Redesigning a minibinder against a Paracoccaceae monoamine oxidase

Our target was a protein annotated as a monoamine oxidase, from Paracoccaceae. The site lay across several strands and their adjoining loops, with a helix at one edge.

The target sequence, possibly a single domain: MSLFYEDVQTGASYTTPVHRITETDIADFCRLTRDHHPLHTDAAYARGAGFPGLIAHGLYGLALMEGLKTELHLYDESSIASLGWDKVRFRTPLLANDIVHVEMDFVAKRESRGRGVVTEAVRLMRGADVVMDAEHVSLIRIRG

The starting 88-residue minibinder: MKITKKDVKKISKELAKEFGLSEKDLEKLLEKSLEKMKKQGDDNEGKVLYVMAFYVAKDINDPKQLEKLNEIVEKYAKKFGVKFRKRR

Folding the sequences together gives this model.
Amino acid sequence: MSLFYEDVQTGASYTTPVHRITETDIADFCRLTRDHHPLHTDAAYARGAGFPGLIAHGLYGLALMEGLKTELHLYDESSIASLGWDKVRFRTPLLANDIVHVEMDFVAKRESRGRGVVTEAVRLMRGADVVMDAEHVSLIRIRG
Amino acid sequence: MKITKKDVKKISKELAKEFGLSEKDLEKLLEKSLEKMKKQGDDNEGKVLYVMAFYVAKDINDPKQLEKLNEIVEKYAKKFGVKFRKRR
Repeated sequence: MSLFYEDVQTGASYTTPVHRITETDIADFCRLTRDHHPLHTDAAYARGAGFPGLIAHGLYGLALMEGLKTELHLYDESSIASLGWDKVRFRTPLLANDIVHVEMDFVAKRESRGRGVVTEAVRLMRGADVVMDAEHVSLIRIRG
Repeated sequence: MKITKKDVKKISKELAKEFGLSEKDLEKLLEKSLEKMKKQGDDNEGKVLYVMAFYVAKDINDPKQLEKLNEIVEKYAKKFGVKFRKRR
């Protein structure tokens, strides 16, 4: 059931299913973004640089957080726009074949010009470890 | 929501049977993870299921098996107050 502004409860928390990051996904992101840095394409290079193996782009992790979050279907009928991402922090390397999931909390909401502005705290988790976190700001409809 | 010792045994048994793992090892992992959450003040114990999912999934390459893992994890996590994606 889609959440309109009135339905958003500050403090409410949501979690996505676990998802495996694949080498194919990382390669596709390289093609899409033109970022072919050898950290993302060459496992031996990544190991020589001190990483356990091939690593994903930090921005891939950010895009994945949004993608996995949309699978919660929180705003299917209410979403107007994303207003942006704030406070993005890459805390640990994201690796090929990592198993991840997303945790999201509603941390604030306010009305603005007849629409709802919702702030979400979003974390990409690897087991119990936070790989990265950010705030996402959603613009959504008020049911009225 | 609190995960009891009975819950720990039940969850660990189902995951061990489904994925060919040691029930005892999963019980130990689950108990340690719950203890860590209490020390950090996290009162949503259902999140521990994702630590279990991480451990179980590390060697799963078959998407169908990963889907099965997510189904089991969702079943138990819902019992302990974790909200999930809406189904059809």

Every structure and binding change here was computed, not measured.

At the start, the binder's third helix lay against target residues including Thr15, Val18, Ile99 and His101. Its fourth helix met the target's Pro17, and its tail ran alongside the target's Tyr14 and Thr15. Each trial modified the running best. Throughout, mutated residues are the binder's, and the partners they touched are the target's.

1. We began with p.Glu23Gln/p.Met37Val/p.Phe54His. Phe54, on helix 3, rested against Ile99, Arg126 and Gly127; the other two, on helix 2, had no lasting contacts. The binder bearing these mutations was predicted to outperform the start and became the running best. His54 kept the same partners with a smaller, more polar ring, so the contacts did not explain the gain.

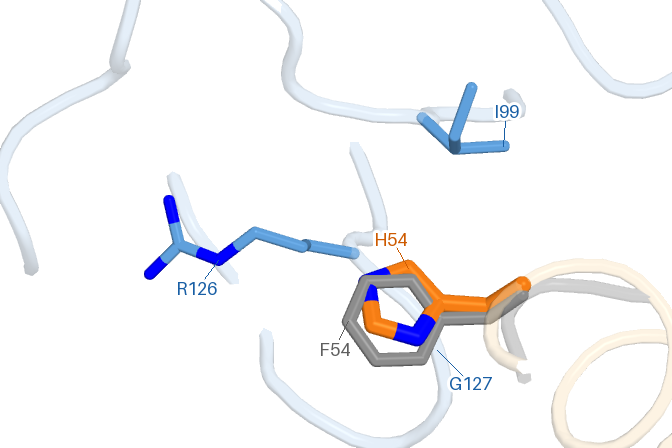
Here is p.Phe54His beside target Ile99, Arg126 and Gly127, with the old side chain gray, the new one orange and target residues blue. In every panel, a dashed line is a polar contact in that particular model; the discussion ignores those that don't recur across predictions.

2. Next came p.Lys47Tyr/p.His54Asp/p.Asn70Ala/p.Glu74Lys. Lys47 formed a salt bridge with Glu103, His54 met Ile99, Arg126 and Gly127, Asn70 hydrogen-bonded to the Val18 backbone, and Glu74 had no steady partner. Predicted engagement of the target waned sharply. No reliable binding arrangement emerged, perhaps because the salt bridge and hydrogen bond were removed together.

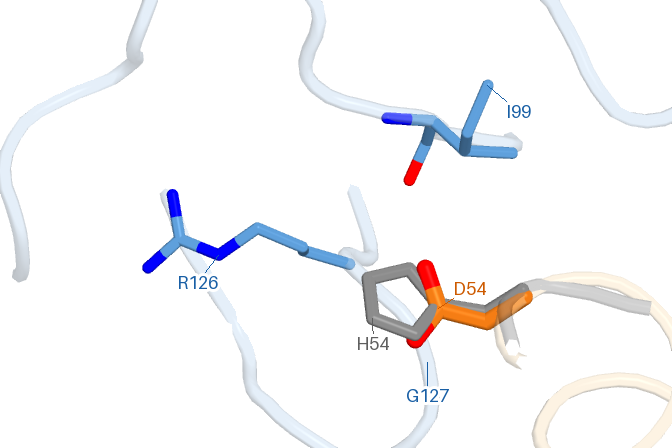
The p.His54Asp mutation is laid onto the earlier design's pose, beside target Ile99, Arg126 and Gly127.

3. In p.Tyr50Leu/p.Ala57Gly, both changes fell on helix 3. Tyr50 lay against Thr15 and His101, while Ala57 touched Ile99 and bonded through its backbone to Arg20. The computed effect on binding was favorable, and both were carried forward. Leu50 kept tyrosine's partners, Gly57 only grazed Ile99, binder His54 traded packing on Ile99 for a hydrogen bond to its backbone, and binder Val82 reached Thr15. Smaller side chains may have let the helix settle better.

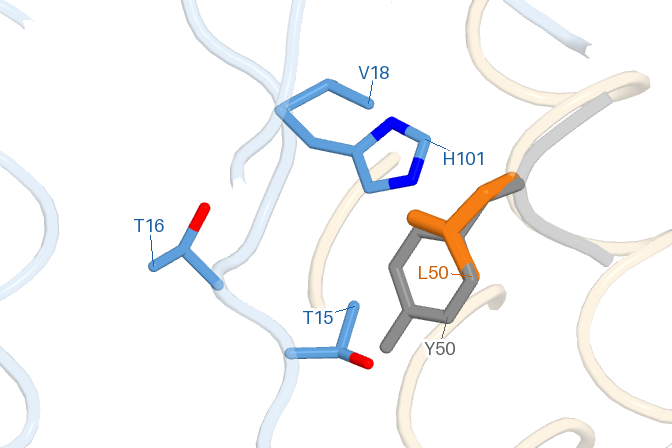
This view shows p.Tyr50Leu with target Thr15, Thr16, Val18 and His101.

4. The mutation p.Phe84Leu replaced a tail ring that spanned Thr15, Thr16 and Pro17. In this binder, it reduced predicted binding. Leu84 reached only Thr15, and binder Val82 lost its contact there. Leucine probably gave up packing without supplying anything in return.

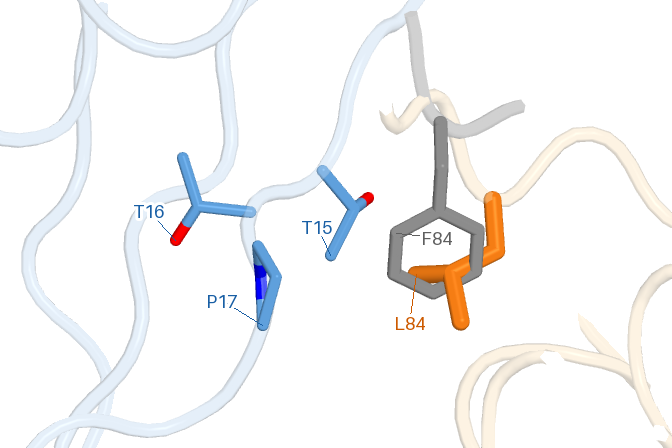
Target Thr15, Thr16 and Pro17 appear beside p.Phe84Leu.

5. We turned to p.Leu50Val/p.Gly57Pro/p.Asn61Tyr/p.Arg87Ser. Leu50 touched Thr15 and His101, Gly57 and Asn61 brushed Ile99 and Arg20 respectively, and Arg87 formed a salt bridge with Glu71. This binder was predicted to underperform the running best by far. Its placement was uncertain; proline may have distorted helix 3, although no mutation was tested alone.

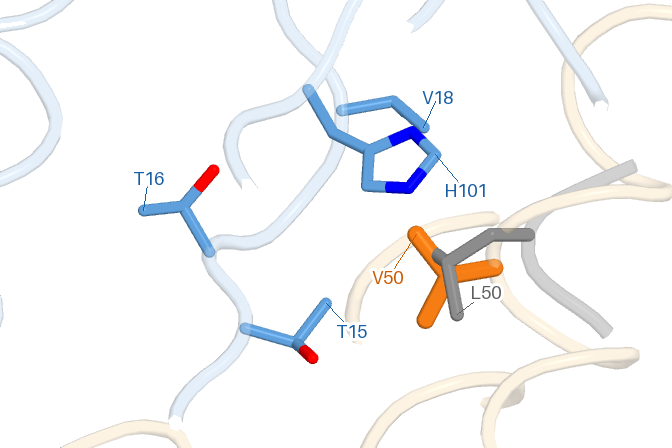
Here is p.Leu50Val with target Thr15, Thr16, Val18 and His101.

6. The set p.Lys47Arg/p.Ala53Asp/p.Asn70Asp/p.Arg87Met altered the salt-bridge partners of Glu103 and Glu71, along with Ala53 and Asn70, which both touched Val18. Modelled engagement fell steeply. No dependable complex was found, plausibly because carboxylates are costly to bury against the target's nonpolar Pro17 and Val18.

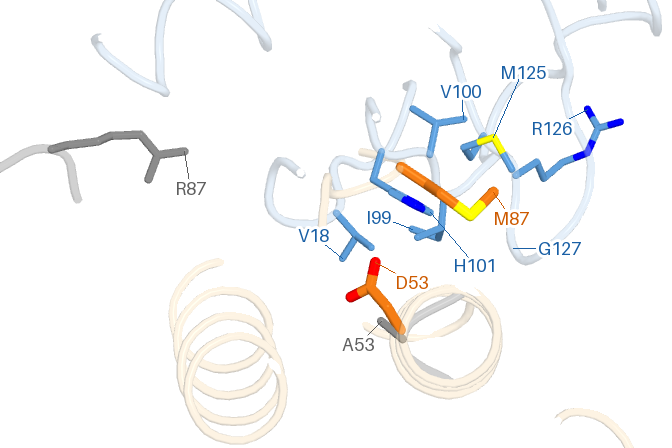
The p.Arg87Met/p.Ala53Asp mutations are laid onto the earlier design's pose, with target residues including Val18, Ile99 and His101.

7. Then came p.Leu50Tyr/p.His54Glu/p.Lys58Met/p.Asn70Thr. Leu50 met Thr15 and His101, Lys58 skimmed Ile99, and His54 and Asn70 bonded to the backbones of Ile99 and Val18 respectively. The predicted effect was strongly unfavorable. The binder could not be placed with confidence; disturbing both hydrogen bonds was one possible cause.

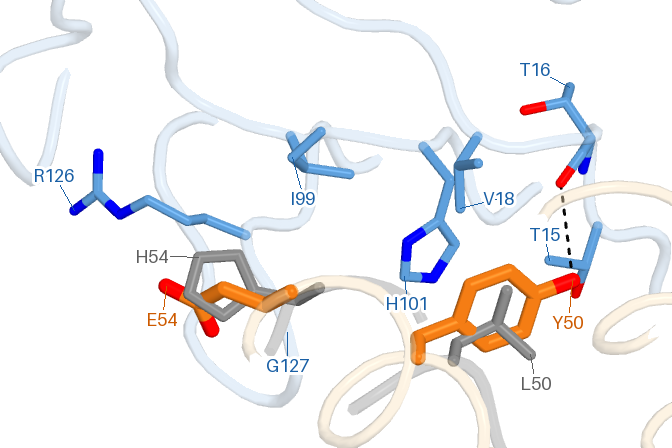
This view shows p.Leu50Tyr/p.His54Glu with target residues including Thr15, Ile99, His101 and Arg126.

8. In the tail, p.Phe84His/p.Arg85Asp changed the ring lying across Thr15 to Pro17 and an arginine that touched the target's Leu72, Leu74 and Met1 backbone. The pair greatly reduced computed binding. Neither new residue held a contact, and binder Leu50 lost Thr15, suggesting that the tail's loosening reached helix 3.

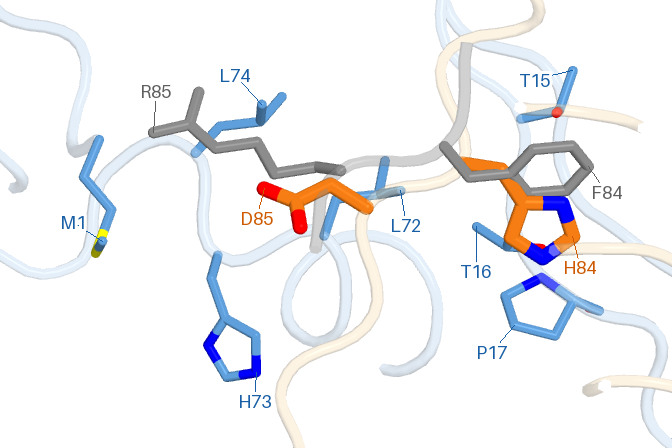
Here is p.Phe84His/p.Arg85Asp with target residues including Met1, Thr15, Pro17 and Leu72.

9. The set p.Leu50Tyr/p.His54Tyr/p.Tyr55Lys/p.Gly57Ala ran along helix 3. Leu50 met Thr15 and His101, His54 bonded to Ile99, Gly57 grazed it, and Tyr55 had no regular partner. This binder fell far short of the running best in the prediction. Tyr50 and Ala57 recovered their original contacts, but Tyr54 packed without the hydrogen bond, and the tail lost some packing on Thr15 and Thr16. The added bulk may have shifted the binder.

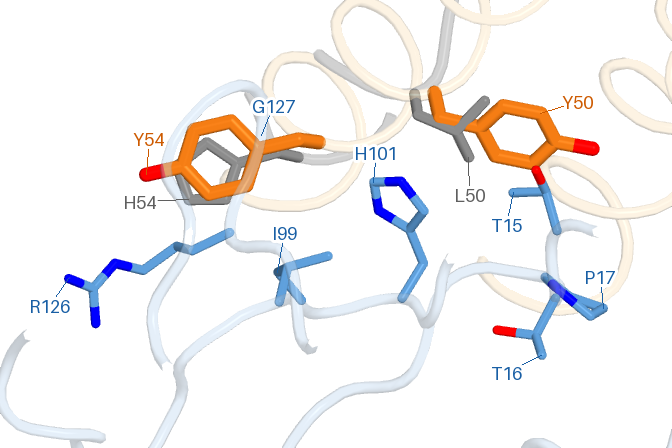
Target residues including Thr15, Ile99, His101 and Arg126 accompany p.Leu50Tyr/p.His54Tyr.

10. With p.Leu34Ile/p.Leu50Tyr/p.His54Pro/p.Gly57Ala, the same positions facing Thr15, His101 and Ile99 changed, together with Leu34, which lacked a steady contact. Predicted engagement weakened greatly. Pro54 touched Ile99 and Gly127, and Tyr50 added Val18, but binder Ala53 lost Val18 and binder Phe84 lost Thr16 and Pro17. Proline could not supply histidine's hydrogen bond and may have bent the helix.

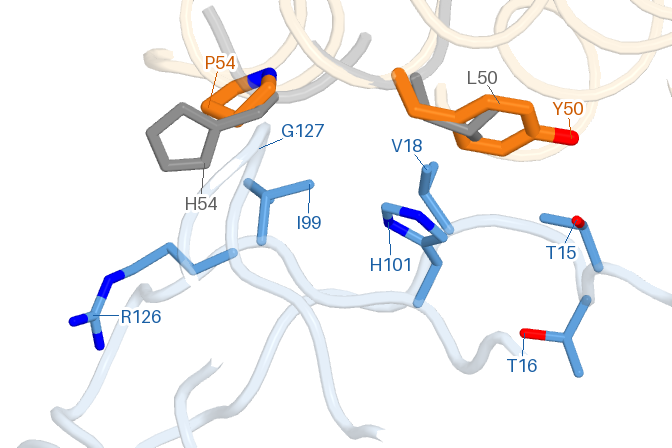
This view shows p.Leu50Tyr/p.His54Pro with target residues including Val18, Ile99, His101 and Gly127.

11. In p.Val51Ala/p.Arg85Gln, the valine had rested on Gly127 and Ala128, and the arginine on the target's Leu72 and Leu74. The computed effect was highly unfavorable. No trustworthy arrangement remained, possibly because two separate patches were weakened at once.

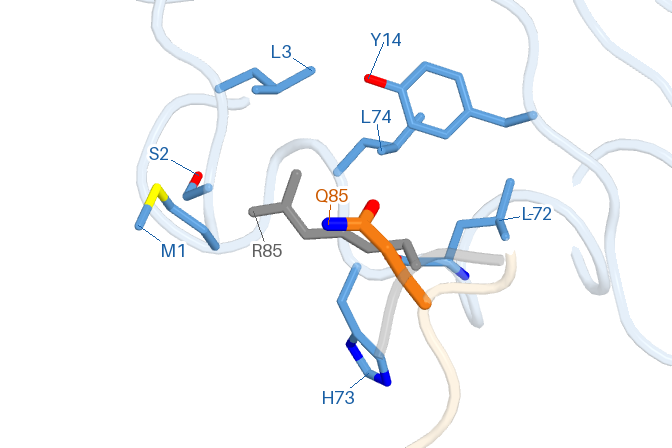
Here is p.Arg85Gln with target residues including Met1, Tyr14, Leu72 and Leu74.

12. Next was p.Asp43Lys/p.Met52Leu/p.Tyr55Lys/p.Phe84Thr. Only Phe84 had consistently touched the target, from Thr15 to Pro17. These mutations boosted predicted binding and were all kept. Thr84 hydrogen-bonded to the Thr15 backbone, and binder Glu74 and Arg85 gained contact with Pro17, though binder Val82 left Thr15. Unlike leucine, threonine may have compensated for the missing ring, but its share of the gain was not isolated.

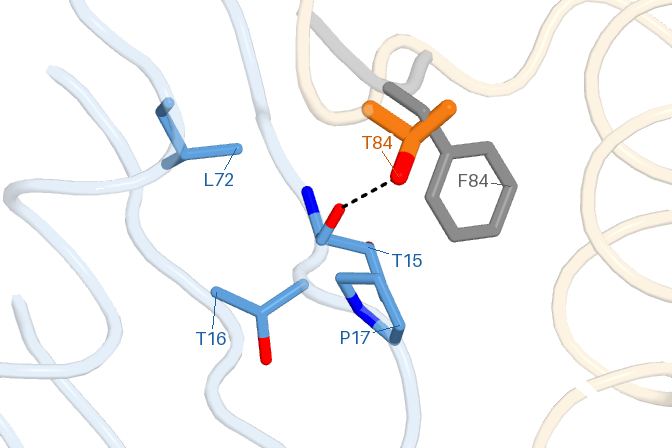
Target Thr15, Thr16, Pro17 and Leu72 appear beside p.Phe84Thr.

13. The mutation p.Val48Ala shortened a helix 3 residue with no lasting target contact. The binder bearing it was predicted to outperform the running best, and replaced it. Ala48 had no partner either, so contacts offered no explanation; alanine's greater preference for helices might have helped.

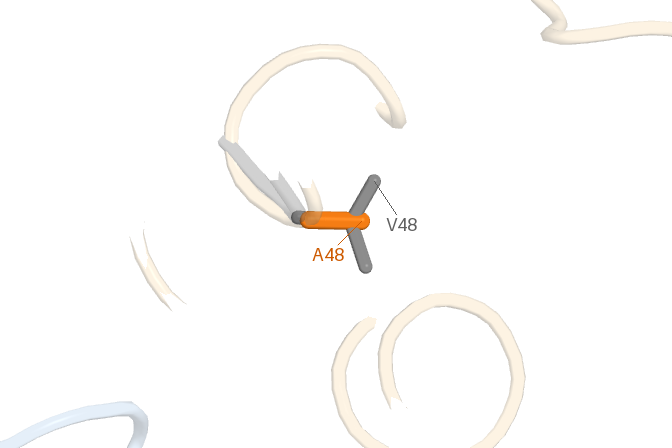
Here is p.Val48Ala, with no target residue near enough to draw.

14. On helix 2, p.Ser33Ala changed another residue without a target partner. Modelled engagement persisted essentially unchanged, and the mutation was not kept. Ala33 also stayed off the target, suggesting that the hydroxyl mattered little.

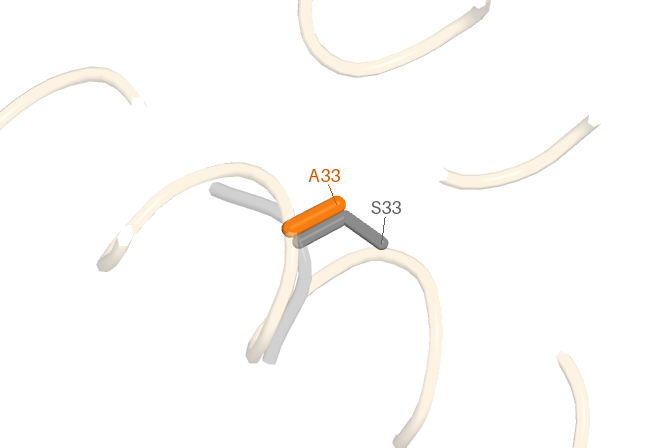
This view shows p.Ser33Ala, with no target residue in drawing range.

15. We then had p.His54Asp/p.Lys58Met. In the running best, His54 lay against Ile99, Arg126 and Gly127, and the Lys58 backbone bonded to Arg20. The predicted effect was strongly unfavorable. Asp54 hydrogen-bonded to His101 and the Gly127 backbone but left Arg126, Met58 touched Ile99 in place of Arg20, and binder Glu74 lost Pro17. The new bonds may not have repaid the cost of burying a charge.

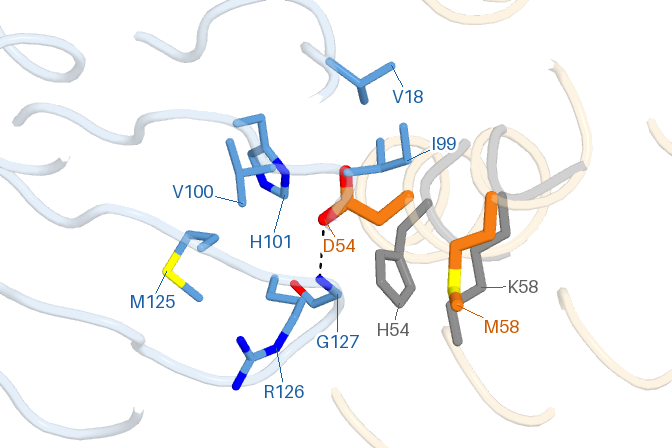
Target residues including Ile99, His101, Arg126 and Gly127 accompany p.His54Asp/p.Lys58Met.

16. In p.Lys36Ile/p.Leu50Arg/p.Glu74Gln, Lys36 had touched Ala128, Leu50 had met Thr15 and His101, and Glu74 had rested on Pro17. The combination greatly reduced computed binding. Arg50 hydrogen-bonded to Thr15 and the Thr16 backbone, and binder Lys47 to Ser13, but Ile36 and Gln74 only skimmed their partners and binder Arg85 lost Pro17. Extra polar bonds apparently did not offset looser packing and a partly buried arginine.

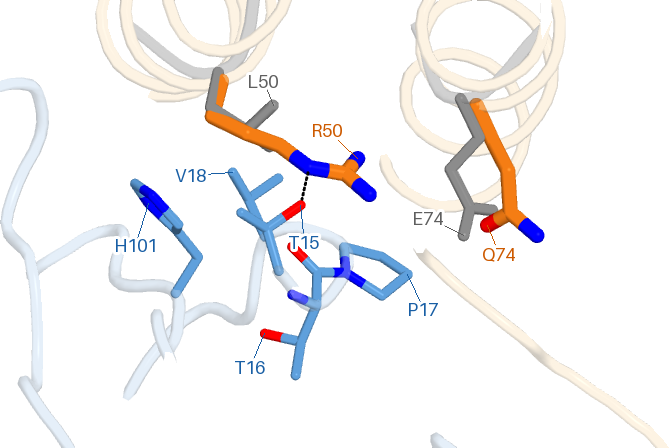
Here is p.Leu50Arg/p.Glu74Gln with target Thr15, Thr16, Pro17, Val18 and His101.

17. The mutation p.Asp59Ser removed a helix 3 charge that only brushed Arg20. This binder was predicted to perform like the running best, which stayed in place. Ser59 made no steady contact, so the original one probably contributed little.

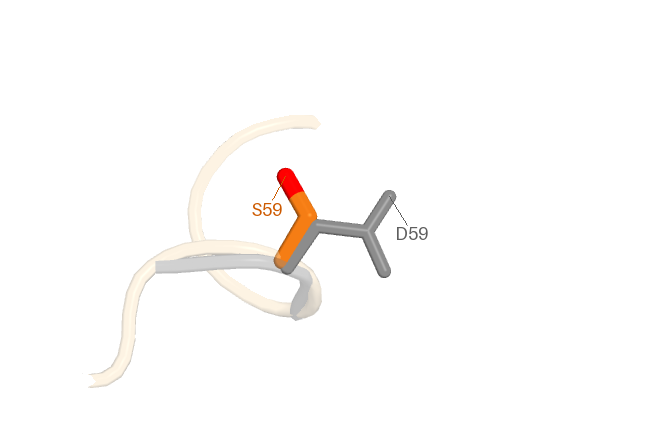
This view shows p.Asp59Ser, with no target residue close enough to include.

18. The set p.Leu29Glu/p.Ser33Ala/p.Gln65Glu changed residues on helices 2 and 4 that had no stable target contacts. Predicted engagement stayed about the same, and the set was not adopted. The new residues remained off the target. Binder Lys47 gained a bond to Ser13 and binder Leu66 reached Val18, apparently to little net effect.

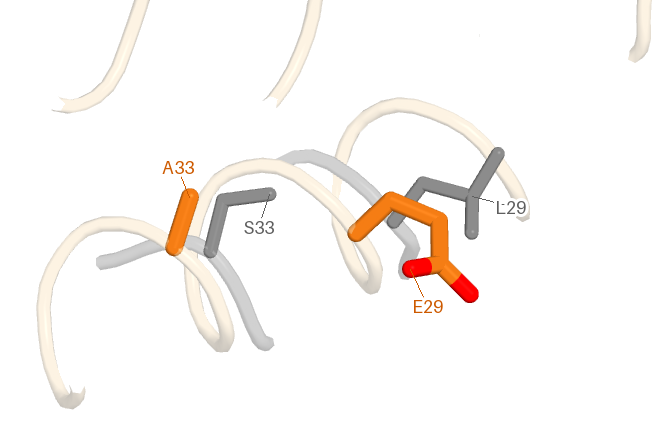
Here is p.Leu29Glu/p.Ser33Ala, with no target residue near enough to show.

The overall best came from trial 13 and combined the mutations of trials 1, 3, 12 and 13. It was predicted to bind far better than the start, with a confidently modelled interface.

Its sequence: MKITKKDVKKISKELAKEFGLSQKDLEKLLEKSLEKVKKQGDKNEGKALLVLAHKVGKDINDPKQLEKLNEIVEKYAKKFGVKTRKRR

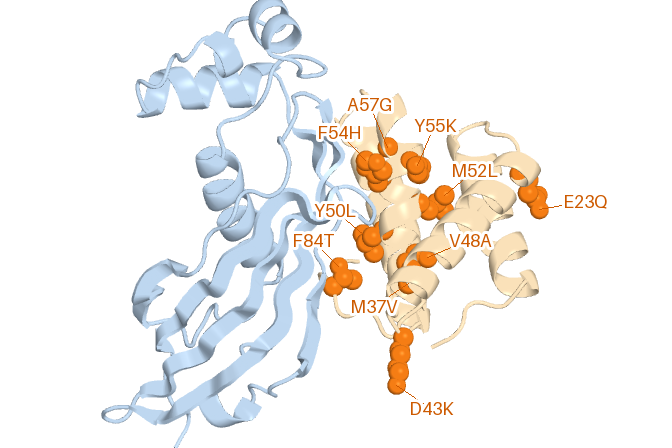
The whole final complex shows the target in pale blue, the binder in pale orange and side chains that differ from the start as orange spheres.

So what did this target want? On the binder's helix 3, the predictions favored modestly sized, uncharged side chains: Leu50 against target Thr15 and His101, Val51 against Ala128, Ala53 against Val18, and His54 against Ile99, Arg126 and Gly127. At one end, binder Lys47 paired with target Glu103. At the other, the backbones of binder Gly57, Lys58 and Ile60 bonded to target Arg20.

They also favored hydrogen bonds to the target's backbone, from binder Asn70 to Val18 and from binder Lys83 and the small, polar Thr84 to Thr15, with binder Glu74 and Arg85 covering target Pro17.

The predictions disfavored variants with proline in helix 3, acids at binder positions 53, 54, 70 or 85, or arginine or a restored tyrosine at 50, though all of these came with other mutations. Leucine at 84 was unfavorable on its own. Extra hydrogen bonds were no guarantee of better predicted binding when they brought charge into the packed center.